Side-chain changes in a nanobody against a CheY-like protein

The target was a CheY-like chemotaxis protein from Paraburkholderia.

Target sequence: MEPGTDIQGRRVLIVEDDFVVAQALCGLIEDAGAKVIGPIGWLDEALAYVRSNEDKFDSAVLDVNLHGEKSYAIADWLVERNVRFVFTTGYGADALDPAYASYPRCEKPFDPHVLFRAIASRAP

Starting nanobody, numbered sequentially along the chain: DVQLVESGGGLVQPGGSLRLSCAASESDFDNVNWAWYRQGPGEQRELVAVIGILGRTNYADSVKGRFTISRDNAKNMVYLLMSNLRPEDTAVYYCNRESPRPWGQGTQVTVSS

The predicted pose of the binder on its target:
């Protein structure tokens, strides 16, 4: 097992508006021994979920674009609560706003090592 | 592991109604999206309806306006209320997570005059 890629037992919130992409994420995460929450495909629902269910998940995978809206408000909430997350971006065209460029990012189609390293916690 | 037990199917005349039930033994029932699928004679299994973790629903065009999916998180149950049934709705109906686990046996719906 590569260091820093173990997500077994994690509870991963998936925020993704594309059905095929969401299913691919669910498969990767569950095959690695983590639990999926969602997926949720709309910004307003995802915001409502995180605000009311913060104890239900410990990491997140965030599509940058949700039906034409940026997911940055969700990222802001996660940063404030020290929840690890990774942005997912589309095929070559989705630039992150410079204010968010320092956060982890994984391009589609997903490399599992990049994805898991972004949301895994390190063992002590 | 998930175990899925579908029930409520039967023989019904065109225009009739049925309510399908799905008992799901899933420890994360509340946290995942649930769906009904169906497989007609000689056809591939197709998605019929989805209900999200916050209750948002989506339907195949062929059933929109006639079918209603619902979930009861307290009972770990998923339901499909089918109205104005047509011969084309004849199929084995399956519930599953939207990201499917091993399938149950399904429940047969037969719409015949």
């Amino acid at each position: 097992m590569e260091p820093g890629t173990d997500i077994q037992g994690r509870r991963v919130l998936i925020v993704e508006d594309d059905f095929v992409v969401a299913q691919a994420l669910c498969g990767l995460i569950e095959d690695a021994g983590a639990k999926v929450i969602g997926p949720i495909g709309w910004l307003d629902e995802a915001l409502a979920y995180v605000r009311s269910n913060e104890d239900k998940f410990d990491s997140a995978v965030l599509d940058v674009n949700l039906h034409g809206e940026k997911s940055y408000a969700i990222a802001d909430w996660l940063v404030e609560r020290n929840v690890r997350f990774v942005f997912t971006t589309g095929y070559g065209a989705d630039a992150l706003d410079p204010a968010y460029a320092s956060y982890p990012r994984c391009e589609k189609p997903f490399d599992p090592h990049v994805l898991f390293r972004a949301i895994a916690s390190r063992a002590p | 592991d998930v175990q899925l037990v579908e029930s409520g199917g039967g023989l019904v005349q065109p225009g009739g109604s049925l309510r399908l039930s799905c008992a799901a033994s899933e420890s994360d029932f509340d946290n995942v999206n649930w769906a009904w699928y169906r497989q007609g004679p000689g056809e591939q299994r197709e998605l019929v309806a989805v209900i999200g973790i916050l209750g948002r629903t989506n339907y195949a065009d062929s059933v929109k306006g006639r079918f209603t999916i619902s979930r009861d998180n307290a009972k770990n149950m998923v339901y499909l209320l089918m109205s104005n049934l047509r011969p084309e709705d004849t199929a084995v109906y399956y519930c599953n997570r939207e990201s499917p686990r091993p399938w149950g046996q399904g429940t047969q719906v037969t719409v015949s005059s």

All structures were computed, and whether a change strengthened, weakened or maintained binding was decided by calculation rather than measurement.

The first variant, N31F/R101N, had much lower predicted affinity than the starting design, which remained the reference. In CDR1, Phe31 kept the backbone hydrogen bond to the target's Gly38 and the contact with its Ile37, and also reached its Lys56. In CDR3, Arg101 had formed a salt bridge with the target's Glu30, whereas the shorter, neutral Asn101 found no lasting partner. Losing that charge pair may have mattered, but neither change was tested alone.

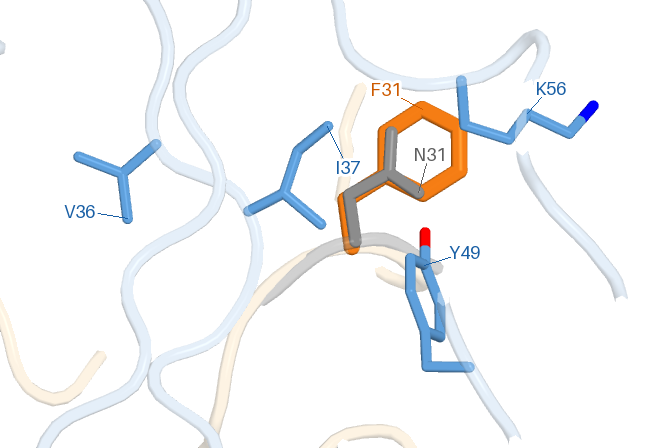
N31F near the target's Ile37, Tyr49 and Lys56, with the old side chain gray, the new one orange and target residues blue. In every panel, a dashed line is a polar contact in that particular model; the discussion ignores those that don't recur across predictions.

With L54I/P100T, predicted affinity fell. Ile54 in CDR2 lay against the target's Glu45 and Tyr49, as leucine had, and Thr100 in CDR3 grazed the target's Gln23 and Glu30, where proline had grazed only Gln23. These contacts do not explain the decline, and both changes were dropped.

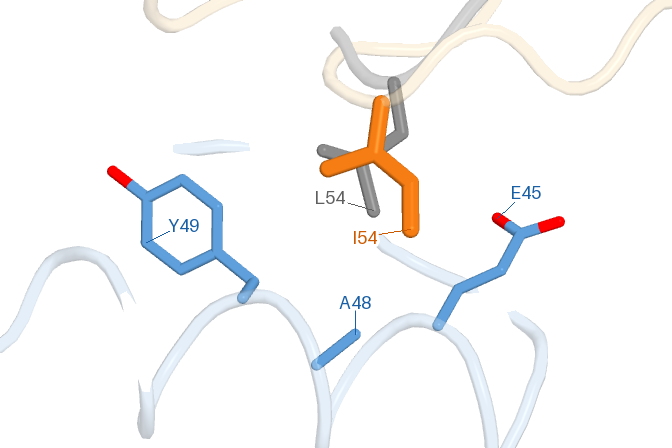
L54I beside the target's Glu45, Ala48 and Tyr49.

D28V/R56Y was predicted to be severely damaging and was rejected. Asp28 in CDR1 had paired with the target's Lys35, while Arg56 in CDR2 had rested on the target's Trp42 and paired with its Glu45. Neither valine nor tyrosine can form a salt bridge, a plausible reason why the variant could not be placed reliably on the target.

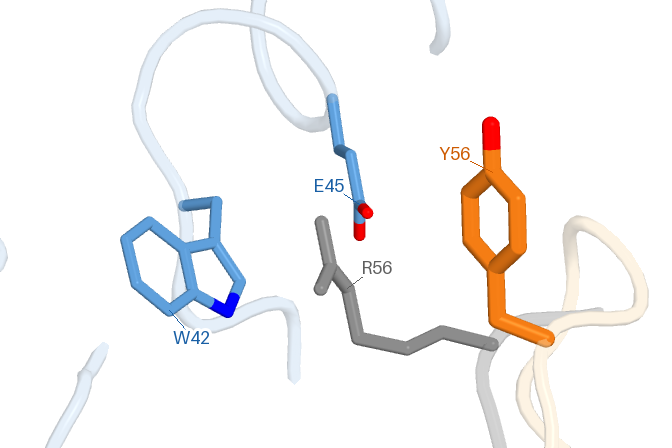
R56Y with the target's Trp42 and Glu45.

The single change L54K underperformed badly in silico and was also discarded. Leu54 had covered the target's Glu45 and Tyr49, but with lysine no dependable binding geometry emerged. A nearby acid was evidently not enough to make a positive charge useful, perhaps because partly burying that charge cost more than pairing could repay.

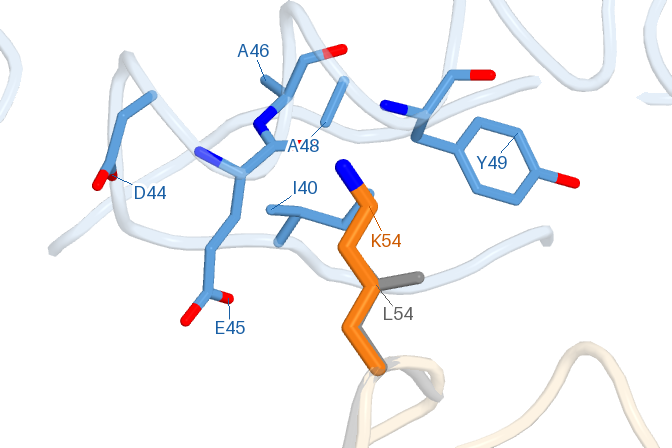
L54K overlaid on the reference pose, near the target's Asp44, Glu45 and Tyr49.

I53Y was predicted to bind far more weakly, so isoleucine stayed. This CDR2 residue had fitted against the target's Gly38, Ile40 and Tyr49. The tyrosine variant had no trustworthy pose, suggesting that a patch suited to a compact aliphatic group could not accommodate a long, rigid ring.

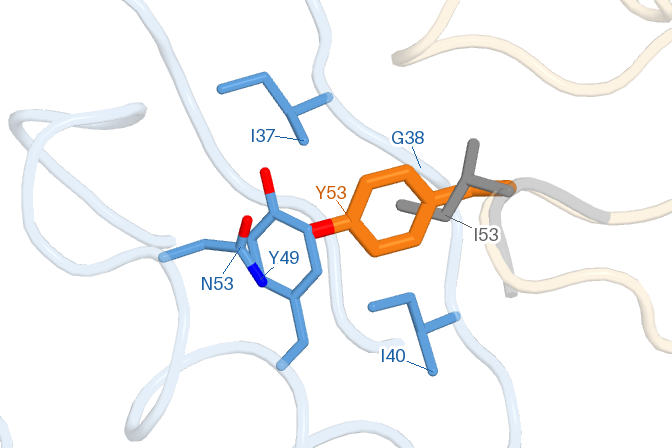
I53Y overlaid on the reference pose, among the target's Gly38, Ile40 and Tyr49.

N33D raised predicted affinity and became the reference. In CDR1, Asn33 had made a hydrogen bond to the backbone of the target's Pro39. Asp33 bonded to Pro39 through its own backbone, contacted the target's Ile40 and Trp42, and gained a hydrogen bond to the backbone of its Gly41. A carboxylate is a good acceptor for a backbone NH, which may have outweighed the like charge of the target's nearby Glu45.

The pose shifted as well. The binder's Asp28 left the target's Lys35, and its Asn31 moved from the target's Ile37 to Tyr49. The binder's Val32 and framework Tyr37 came to rest on the target's Gly38 and Phe19, respectively.

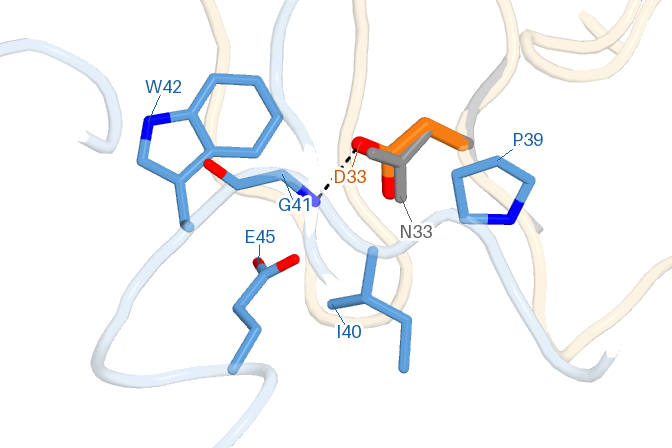
N33D with the two binders superimposed, alongside the target's Pro39, Ile40, Gly41, Trp42 and Glu45.

I51Y/I53L, in CDR2, lowered predicted affinity sharply and was not kept. Ile51 had only skimmed the target's Trp42, whereas Ile53 now lay against its Ile40, Glu45 and Tyr49 and made a backbone hydrogen bond to Glu45. The variant's position on the target was uncertain. Either the added bulk at 51 or the altered branching at 53 could have disturbed the loop.

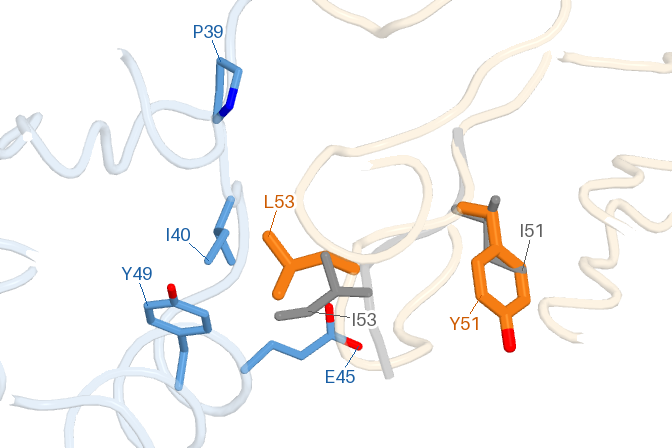
I53L/I51Y overlaid on the reference pose, near the target's Ile40, Glu45 and Tyr49.

Predicted affinity was much lower for V50I/G52D, which left the reference unchanged. In CDR2, Val50 had contacted the target's Trp42, and Gly52 had sat at the edge of its Trp42 and Glu45. No reliable complex was obtained. Aspartate at 52 may have brought crowding and repulsion beside Glu45, although its effect was not separated from that of Ile50.

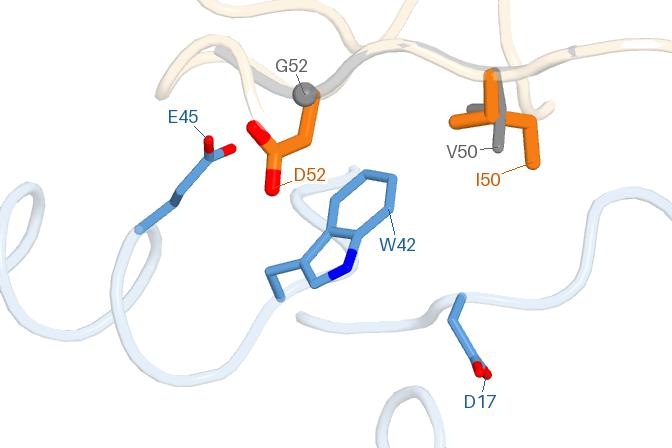
V50I/G52D overlaid on the reference pose, near the target's Asp17, Trp42 and Glu45.

N31G/E98G outperformed the reference in silico and replaced it, with Asp33 retained. Asn31 had bonded to the backbone of the target's Gly38 and contacted its Tyr49, while Gly31 only brushed that area. In CDR3, Glu98 had leaned on the target's Pro39, and Gly98 instead made a backbone-to-backbone hydrogen bond with its Gln23. The binder's Asp33 and framework Leu47 gained contact with the target's Phe19, and its Pro100 moved from the target's Gln23 to Cys26. Removing side chains may have let the loops settle more closely, but the gain can be credited only to the pair.

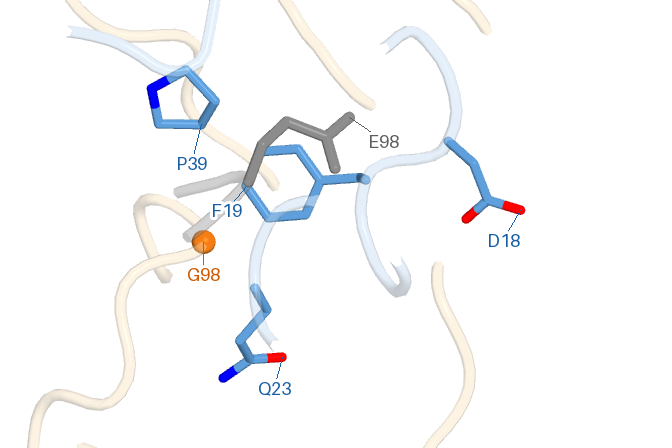
E98G near the target's Phe19, Gln23 and Pro39.

The reversion D33N was predicted to be highly damaging, and aspartate was retained. Asn33 kept the contact with the target's Phe19 and the backbone bond with its Pro39, but lost the hydrogen bond to Gly41 and the close fit against Pro39 and Ile40. Because the two side chains are nearly the same size, this pointed to the carboxylate itself as the useful feature.

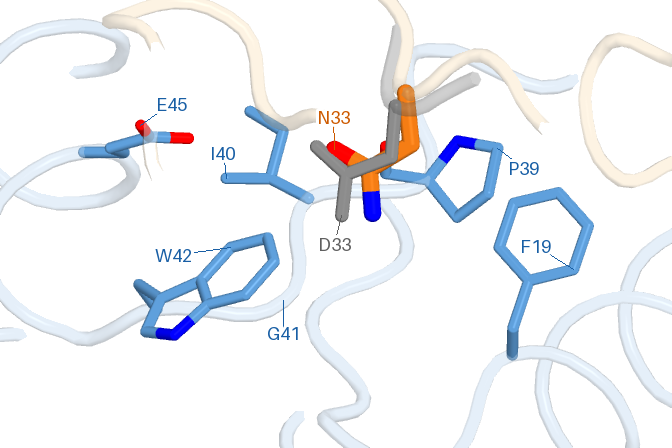
D33N beside the target's Phe19, Pro39, Ile40 and Gly41.

For G31N/D33S, predicted affinity fell steeply, and the variant was set aside. Asn31 recovered its backbone bond with the target's Gly38. Ser33 bonded to the target's backbone at Gly38 and Pro39, but no longer engaged Gly41, Ile40 or Phe19. The binder's Val50 also lost the target's Trp42. New salt bridges, from the binder's Arg97 and Arg101 to the target's Glu30 and Asp31, apparently did not compensate.

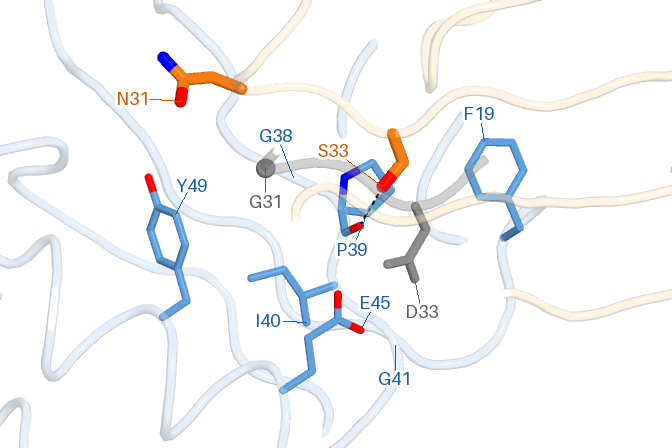
D33S/G31N with the target's Phe19, Gly38, Pro39, Ile40 and Gly41.

L54Q was predicted to be tolerated, with no clear gain, and was not adopted. Gln54 reproduced both leucine's contact with the target's Glu45 and its backbone hydrogen bond to that residue. In this pose the position seemed able to accept a neutral polar side chain, probably because the bond relied on the main chain.

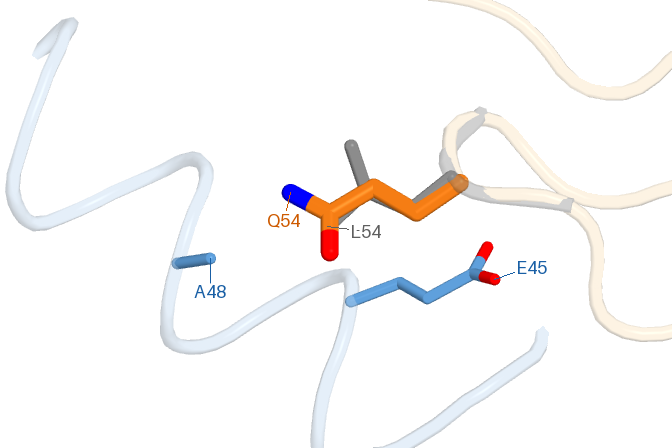
L54Q next to the target's Glu45 and Ala48.

V50W left predicted affinity about the same, so valine stayed. Val50 had touched the target's Phe19 and Trp42, and the indole extended to its Asp17, Asp18, Gly41 and His67 too. There was evidently room for a large ring, but covering polar groups may have cost as much as the extra surface returned.

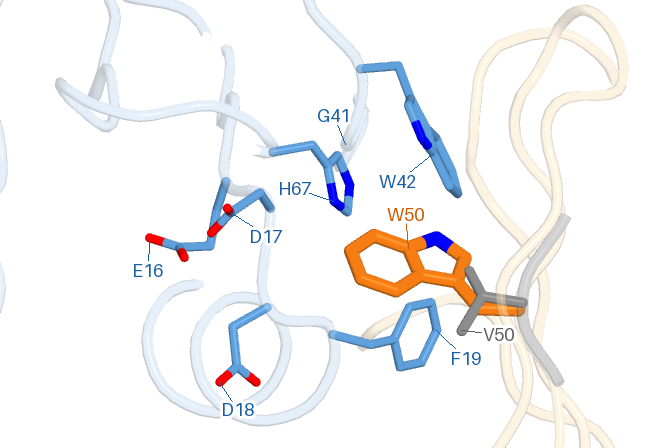
V50W among the target's Asp17, Asp18, Phe19, Trp42 and His67.

D33R was predicted to bind much more weakly and was rejected. Aspartate had fitted against the target's Phe19, Pro39 and Ile40, and with arginine the binder could not be positioned with confidence. Although a positive charge might seem to suit the target's neighbouring acids, arginine is much longer and cannot accept a hydrogen bond from the backbone at Gly41.

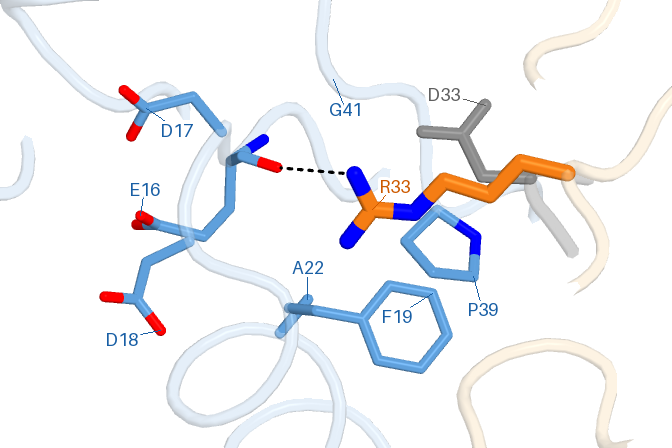
D33R near the target's Glu16, Asp17, Phe19, Pro39 and Gly41.

D33R/G98N fell far below the reference in predicted affinity and was not carried forward. In a shifted pose, Arg33 touched the target's Phe19 and Pro39 and bonded to the Gly38 backbone, but lacked the Gly41 bond. Asn98 traded glycine's backbone bond with the target's Gln23 for a hydrogen bond to the backbone of its Ala22. The binder's Ala35 and Tyr37 both left the target's Phe19, suggesting a poorer fit around that ring.

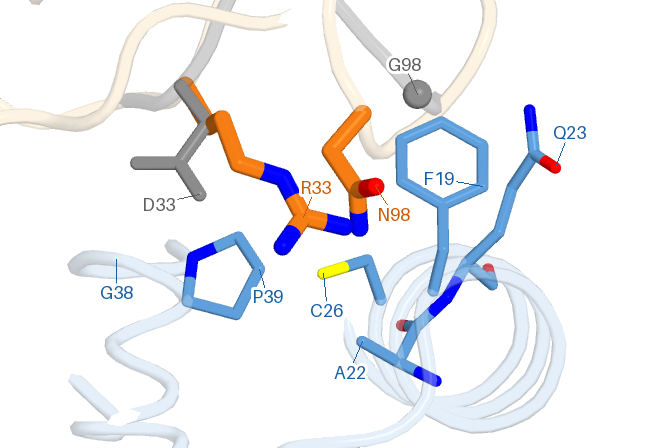
D33R/G98N with the two binders superimposed, near the target's Phe19, Ala22, Gln23 and Pro39.

Predicted affinity was essentially unchanged by N58Y, which was not taken up. Asn58 in CDR2 had made only glancing contact with the target's Trp42 and His67, and tyrosine merely grazed Trp42. The position was probably too peripheral for an aromatic ring to add much.

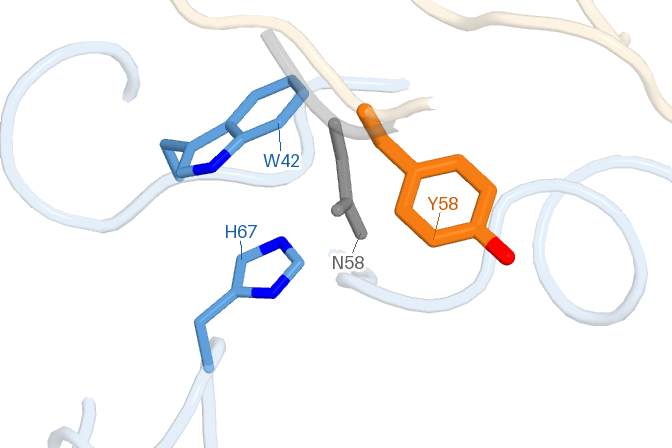
N58Y near the target's Trp42 and His67.

D33R/I53G underperformed by a wide margin in silico, and the reference stood. Arg33 reached the backbone of the target's Glu16 but lost its hold on Ile40 and Gly41. Gly53 preserved the backbone bond to the target's Glu45 while giving up isoleucine's contacts with Ile40, Glu45 and Tyr49. Since D33R had been predicted to be damaging alone, the cost of removing Ile53 could not be judged.

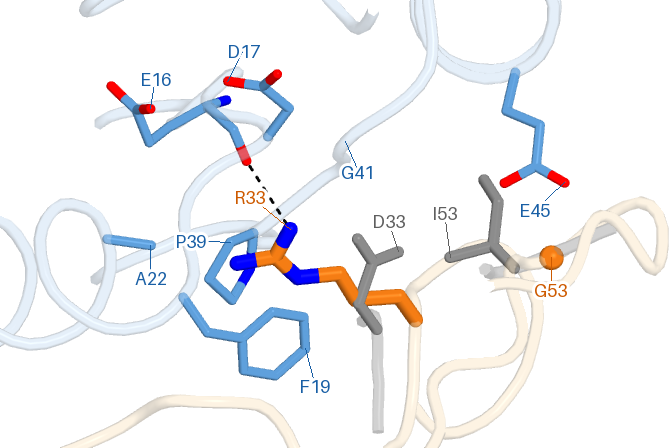
D33R/I53G with the target's Glu16, Phe19, Pro39 and Glu45.

D33R/G98Q was predicted to bind far more weakly and was discarded. Arg33 again bonded to the target's Gly38 backbone and lacked the Gly41 bond. Gln98 contacted the target's Phe19 but lost the backbone bond with its Gln23, and the binder's Ala35 and Val50 parted from the target's Phe19 and Trp42, respectively. No accompanying change had rescued arginine at position 33.

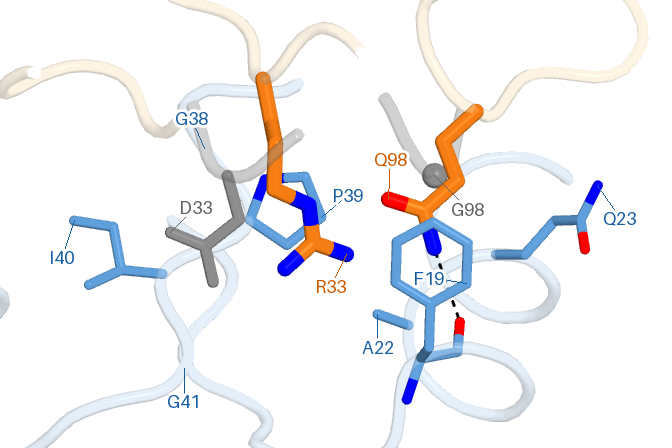
D33R/G98Q near the target's Phe19, Gln23, Gly38, Pro39 and Gly41.

The best design overall was N31G/N33D/E98G, with a confidently modelled interface and much higher predicted affinity than the starting nanobody.

Final sequence: DVQLVESGGGLVQPGGSLRLSCAASESDFDGVDWAWYRQGPGEQRELVAVIGILGRTNYADSVKGRFTISRDNAKNMVYLLMSNLRPEDTAVYYCNRGSPRPWGQGTQVTVSS

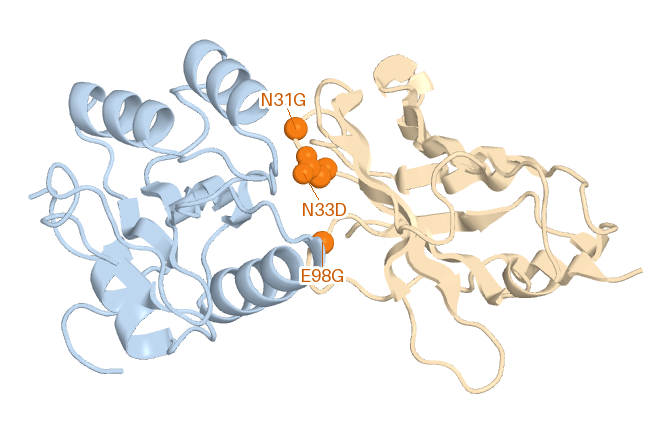
The final complex, with the target pale blue, the binder pale orange and the side chains that differ from the start shown as orange spheres.

The predictions favored, above all, aspartate at binder position 33, where a short carboxylate side chain could engage the target's backbone at Gly41 and fit against its Phe19, Pro39 and Ile40. Asparagine, serine and arginine all did much worse in the variants containing them. Glycines at 31 and 98 were favored as a pair, with the latter bonding to the backbone of the target's Gln23.

Around this core, the modelled interface relied on nonpolar contact. The binder's Ala35, Tyr37, Leu47 and Val50 surrounded the target's Phe19, its Ile53 met the target's Ile40 and Tyr49, and its Pro100 rested on the target's Cys26 and Gly27. The CDR2 backbone from 53 to 56 held the target's Glu45, while Arg56 lay on the target's Trp42 and paired with its Asp44. Tryptophan at 50, glutamine at 54 and tyrosine at 58 were each tolerated without predicted benefit. The calculations argued against tyrosine at 53, lysine at 54 and, less directly, an acid at 52. Close fit and backbone hydrogen bonding appeared to count for more than adding bulk or setting positive charge against the target's acids.